User: The target is a bacterial CENP-V/GFA domain-containing protein: MPQKYIGSCHCGAVAFETELDTASCITCNCSMCGRAGTVLSFVPENAFHLQKGADELTDYLFHKEHIHHVFCQTCGIKPFAYAKGENGETTYAVNLRCLENLDIDSLTPQKVDGKSY

The starting binder is a nanobody, numbered sequentially along its chain: QVQLQESGGGLVQAGGSLRLSCAASGSIFSLNAGGWYRQAPGKEREFVAGIRSDGTTEYADSVKGRFTISRDNAKNTVYLQMNSLKPEDTAVYYCAVDPLYLFREGGGPGFGADYWGQGTQVTVSS

This is the structural model for those sequences.
């Protein structure tokens, strides 16, 4: 059942609200996710609201450059990534490690094979 | 863990129709791509049809114009309407979900997945 969460980078320059269900979370073994250590849930754009710090993000694109990997330019934390679908709607991959009032150790993420490309 | 349950397979005469269903547990399906693959005896599993969360569809050339994929997000279900069935459509049909979808760095038309159903047999007789 989706719940509302507040999340941020470490220094607080980037903050957001999201509505998501933590029971549907993953880890991914691709080169980016493996290094960033993210635990992800995916939400549509109407369930994600960047509250602060749009100008404080570094946007990293590689390979096919359709996934925006964003990092706080001050503290280096990766709070989320996003990508646009073919209909122009944005989906967010939210790093659950950045959510307030969530016991990350209570989660059992599904391991996903993302390096097969 | 996501569970996929296929239903709707069976025996049908050539020219007939079947509707396959794949019900998925959890909310992950509403943001992911879903699809159907099939495997005939002695052959490799092949892509049949896929649908993305934004409604975009893709079909293998062998089924275009005959098969229609759709989804019902409220029921967490993907459907495959199969019309004008031919004996060469005989296979075990597998439902698959791609939890990464937009977030695969390589992209691609296939709907590769870490989540698979057990399969449902479709047999088309002459």
């Amino acid at each position: 059942m989706p719940q509302k969460y507040i999340g941020s980078c470490h220094c607080g320059a980037v903050a957001f609200e999201t509505e998501l269900d933590t029971a549907s979370c993953i880890t991914c073994n691709c080169s980016m996710c493996g290094r960033a250590g993210t635990v992800l849930s995916f939400v549509p754009e109407n369930a994600f609201h960047l509250q602060k710090g749009a100008d404080e993000l570094t946007d990293y694109l590689f390979h096919k450059e359709h996934i925006h990997h964003v990092f706080c330019q001050t503290c280096g934390i990766k709070p989320f990534a996003y990508a646009k679908g073919e209909n122009g709607e944005t989906t967010y991959a939210v790093n659950l490690r950045c959510l307030e009032n969530l016991d990350i150790d209570s989660l059992t993420p599904q391991k996903v094979d993302g390096k097969s490309y | 863990q996501v569970q996929l349950q296929e239903s709707g397979g069976g025996l049908v005469q050539a020219g007939g129709s079947l509707r396959l269903s794949c019900a998925a547990s959890g909310s992950i399906f509403s943001l992911n791509a879903g699809g159907w693959y099939r495997q005939a005896p002695g052959k490799e599993r092949e892509f049949v049809a896929g649908i993305r969360s934004d409604g975009t569809t893709e079909y293998a050339d062998s089924v275009k114009g005959r098969f229609t994929i759709s989804r019902d997000n409220a029921k967490n279900t993907v459907y495959l309407q199969m019309n004008s069935l031919k004996p060469e459509d005989t296979a075990v049909y597998y439902c698959a979900v791609d939890p990464l979808y937009l977030f695969r760095e390589g992209g691609g038309p296939g709907f590769g997945a870490d989540y698979w159903g057990q399969g449902t047999q479709v047999t088309v007789s002459s």

Where do they meet?

Model: All structures and binding outcomes here are computed, not measured. The binder's CDR3 makes most of the contact. Its F103 sits among target F42, I67, A81, Y82, A83, T91, Y92 and A93, while its P99 and L100 lie against target V112. CDR1 reaches target S24 and F42, and CDR2 reaches target N87.

User: Take R104K, E105W and G107V in CDR3. R104 hydrogen-bonds to target H66 and D113 and rests on Y117, E105 contacts target F62, and G107 grazes target K64 and Y117. Does this mutant bind more tightly than the start?

Model: No, it is predicted to bind far less tightly, with no reliable placement on the target. Lost arginine contacts, added bulk or a stiffer loop could each be responsible.

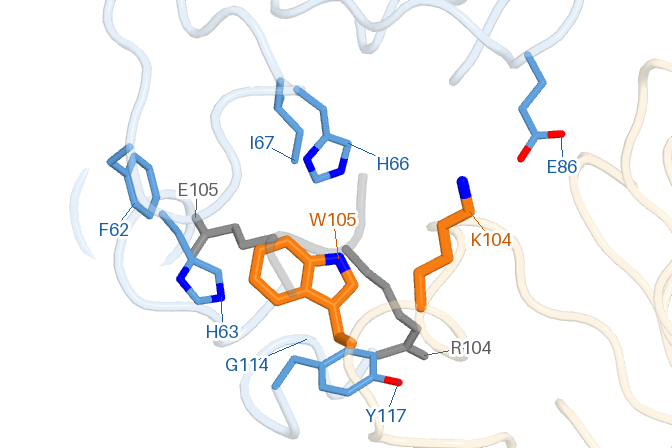
E105W and R104K overlaid on the earlier pose near target F62, H66 and Y117, with old side chains gray, new ones orange and target residues blue. In every panel, a dashed line is a polar contact in that particular model; the text counts only contacts that most of the models share.

User: CDR1's L31 lies against target F42, and G106's backbone hydrogen-bonds to target K64. Predict the consequence of L31D with G106Y.

Model: Probably much weaker engagement, and no dependable pose emerges. A carboxylate may suit the hydrophobic F42 poorly, and tyrosine may disrupt a loop shape that glycine allows.

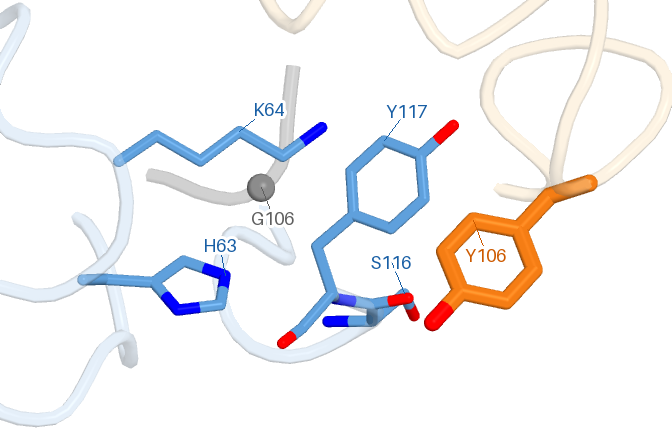
G106Y overlaid on the earlier pose, with target H63, K64 and Y117.

User: CDR2's D54 touches target N87. Does D54N enhance binding?

Model: Yes, it enhances predicted binding and becomes the best design so far. N54 lies against target E86, binder S53 gains hydrogen bonds to E86, and binder Q1 gains a backbone bond to target A23. Removing a negative charge plausibly lets CDR2 approach that glutamate.

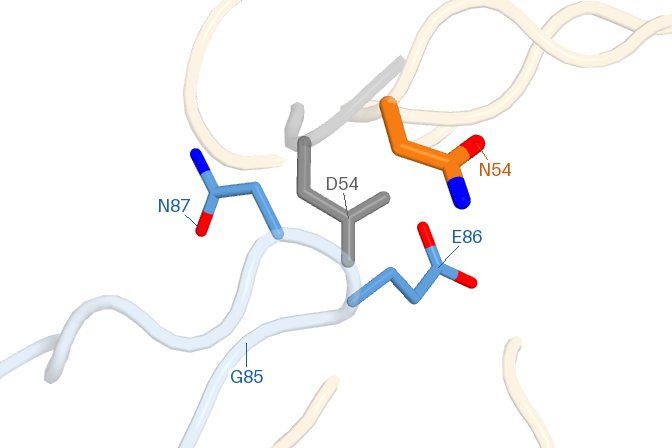
D54N beside target G85, E86 and N87.

User: With N54 kept, L31 contacts target F42, V43 and P44, and G107 brushes target K64 and H66. Does L31F with G107W bind more tightly than the best design so far?

Model: No, far less tightly in the prediction, which leaves its position uncertain. Either new ring might crowd the interface.

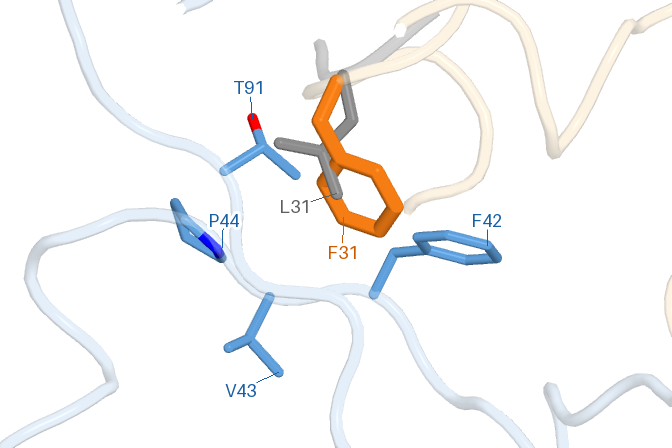
L31F with target F42, V43, P44 and T91.

User: Now pair L31F, at that same patch, with G106Y. Here G106 only skims target H63, K64 and Y117. What happens to engagement?

Model: It is probably much weaker, without a trustworthy pose. Each substitution has appeared in another unfavorable pair, but neither alone, so the cause stays open.

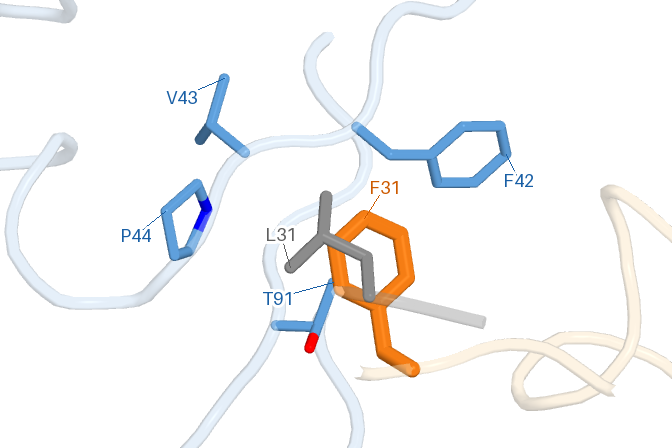
L31F alongside target F42, V43, P44 and T91.

User: CDR3's L102 touches target G85, and its backbone hydrogen-bonds to target H66. Does L102I enhance binding?

Model: No, it greatly reduces predicted binding, and no convincing complex forms. Isoleucine is similarly hydrophobic but branches next to the backbone, so shape probably matters here.

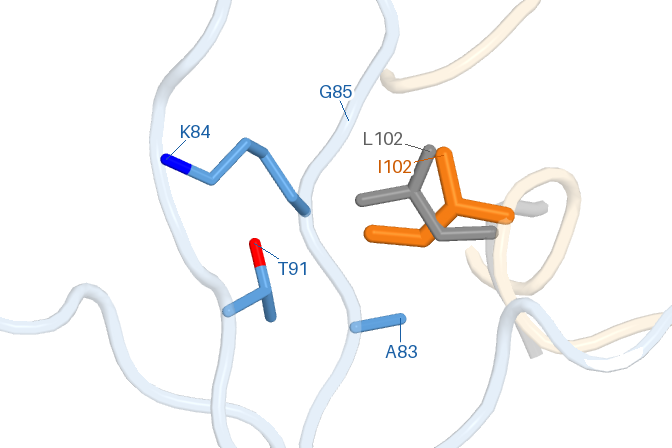
L102I near target A83, K84, G85 and T91.

User: E105 now lies against target F62 and I67 and hydrogen-bonds to H69. Does the E105D mutant bind more tightly?

Model: No, it is expected to bind far less tightly and has no settled pose. The charge is unchanged, which suggests that the shorter side chain lacks the necessary reach.

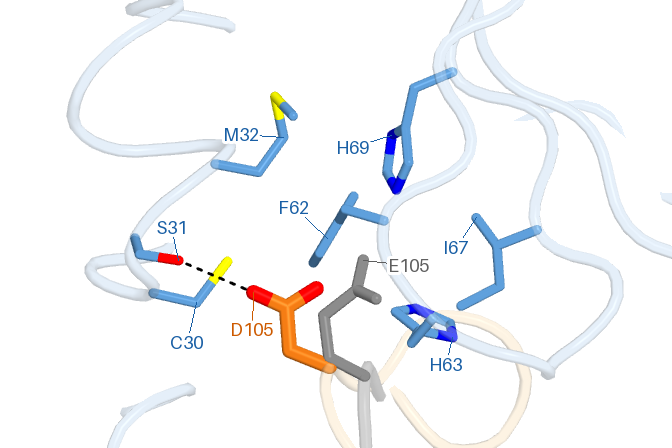
E105D with target F62, I67 and H69.

User: CDR1's S27 has no consistent target contact at this point, while CDR2's S53 hydrogen-bonds to target E86, including through its backbone. Predict the effect of S27D with S53T.

Model: Probably stronger engagement, making this the best design so far. D27 has no lasting contact either, and T53 keeps a hydrogen bond to E86, though not the backbone one. These contacts don't explain the gain, and neither substitution can take the credit alone.

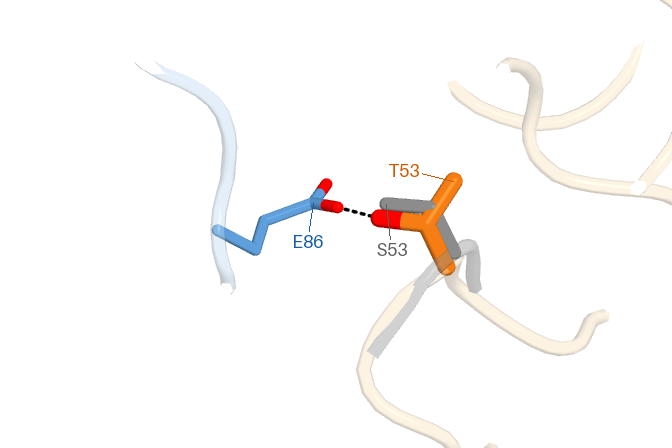
S53T beside target E86.

User: We carry D27, T53 and N54 forward. CDR3's Y101 rests against target E86 and hydrogen-bonds to it, and G106 still skims target H63, K64 and Y117. Does Y101G with G106Y enhance binding?

Model: No, predicted binding falls sharply, with no reliable pose. Glycine removes the side chain that engages E86, but G106Y could also be responsible.

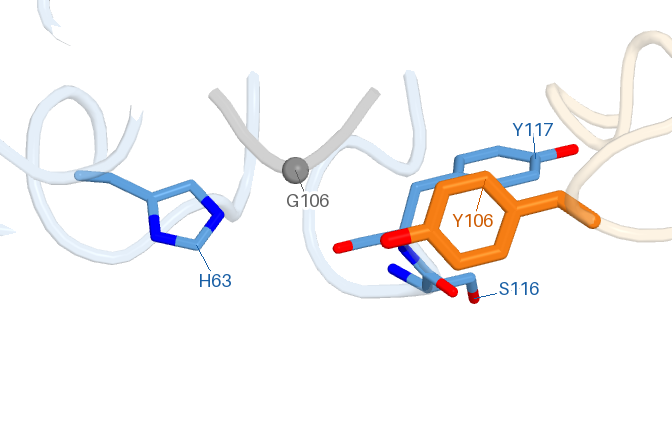
G106Y overlaid on the earlier pose near target H63, S116 and Y117.

User: Consider L31D, T53S and G106Y. L31 covers target F42, V43 and P44, T53 bonds to target E86, and G106 has the same glancing contacts. Does this mutant bind more tightly?

Model: No, far less tightly by prediction, and its placement is unresolved. Serine at 53 has been tolerated before, so the likelier cause is the L31D and G106Y pair, which also fared badly earlier.

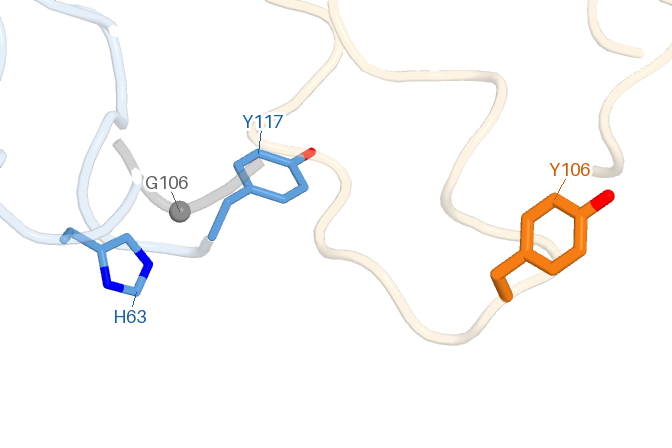
G106Y superimposed on the earlier pose, with target H63 and Y117.

User: F103 occupies the target pocket that includes F42, I67, Y82 and A93. E105 touches target F62 and I67 and hydrogen-bonds to H63 and H69. What follows from F103L with E105N?

Model: Probably much weaker engagement, with no credible pose. Leucine may underfill the pocket, while asparagine is shorter than glutamate and uncharged. Either change could be enough.

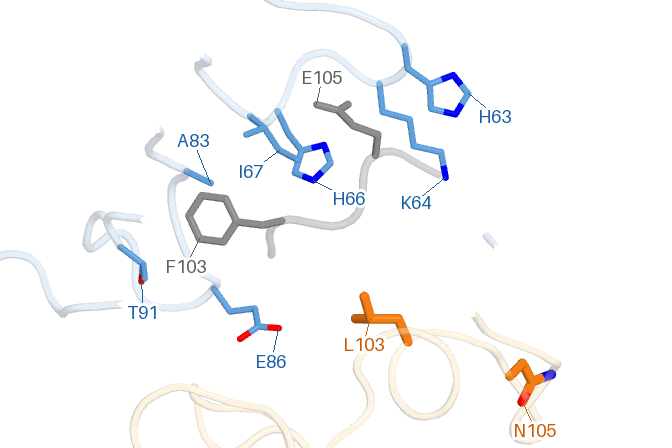
F103L and E105N overlaid on the earlier pose near target H63, I67, A83 and T91.

User: With Y101 against target E86 and F103 in that pocket, does Y101E with F103R enhance binding?

Model: No, it reduces modelled binding greatly, leaving the pose undetermined. Glutamate would face a like charge at E86, and arginine would bring charge into a largely hydrophobic pocket. Both are plausible penalties.

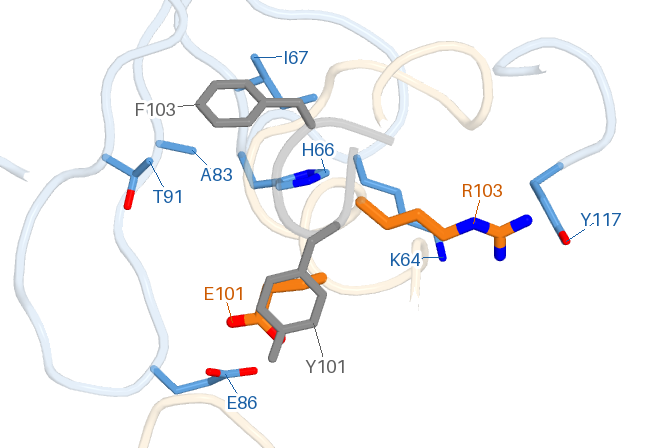
F103R and Y101E overlaid on the earlier pose near target I67, A83, E86 and T91.

User: L102 still contacts target G85 and bonds through its backbone to target H66. Does the L102S mutant bind more tightly?

Model: No, it is predicted to bind far less tightly, with no dependable placement. Serine could in principle make the same backbone bond, as could isoleucine, so leucine's particular size and shape seem to support this part of the loop.

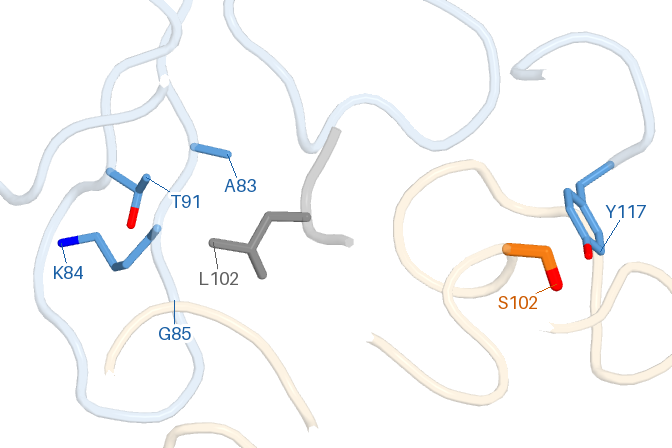
L102S overlaid on the earlier pose, with target A83, K84, G85 and T91.

User: Binder I28 in CDR1 and G108 in CDR3 make no consistent contact, while L31 lies on target F42, V43 and P44. Predict the consequence of I28F, L31M and G108R.

Model: Probably stronger engagement, and this becomes the best design so far. M31 keeps those three contacts and adds target T91, R108 just brushes target Y117, and F28 makes no lasting contact. Binder T53 gains contact with target N87. Meanwhile binder D114 loses its contacts with target V112 and D113, and binder Y115 loses a hydrogen bond to target Q110. Flexible, hydrophobic methionine may fit its patch better, but no mutant isolates it.

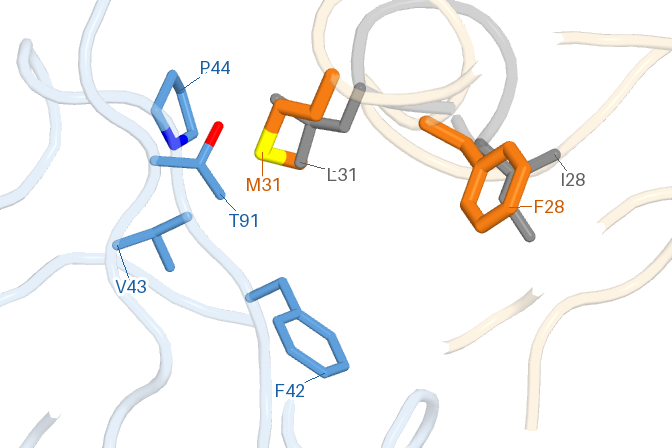
L31M and I28F, with target F42, V43, P44 and T91.

User: In that design, E105 lies against target C30 and F62. Does E105Q enhance binding?

Model: No, it reduces predicted binding, so E105 stays. Q105 keeps the F62 contact but loses C30. Glutamine preserves the length and aspartate the charge, yet each fares worse, suggesting that both properties matter.

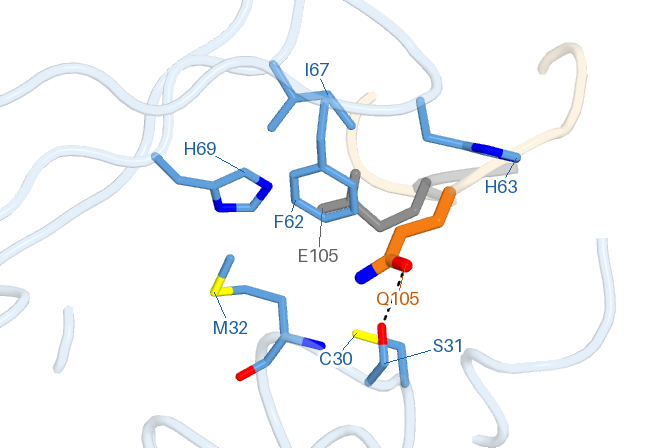
E105Q with target C30, F62, I67 and H69.

User: Which design comes out best overall?

Model: The one carrying S27D, I28F, L31M, S53T, D54N and G108R. It is predicted to bind far better than the start, although confidence in its interface is only moderate.

Its sequence is: QVQLQESGGGLVQAGGSLRLSCAASGDFFSMNAGGWYRQAPGKEREFVAGIRTNGTTEYADSVKGRFTISRDNAKNTVYLQMNSLKPEDTAVYYCAVDPLYLFREGGRPGFGADYWGQGTQVTVSS

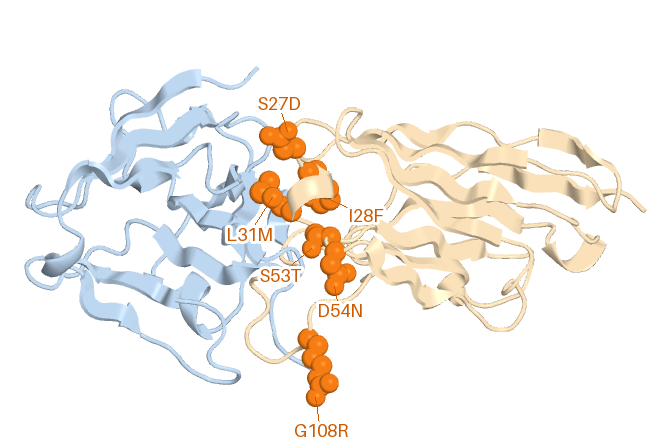
The whole final complex, with the target pale blue, the binder pale orange and side chains that differ from the start as orange spheres.

User: What does this target want from a binder?

Model: The predictions favor keeping the CDR3 core intact. Binder F103 fills the largely hydrophobic pocket, P99 and L100 cover target V112, and R104 hydrogen-bonds to the backbone of target D113. The clearest preferences, from single substitutions, are for leucine at 102 and glutamate at 105, where even close relatives fare worse.

Around target E86, they favor neutral asparagine over aspartate at binder position 54. That glutamate also receives hydrogen bonds from binder T53 and Y101 and a salt bridge from binder R52. At binder position 31, a flexible hydrophobic side chain appears to suit target F42, V43 and P44.

They disfavor mutants with aspartate or phenylalanine at 31, replacements at 101, 103 or 104, or larger residues at the glycines 106 and 107. Those substitutions occur only in combinations, so each is a warning with its individual cost unknown.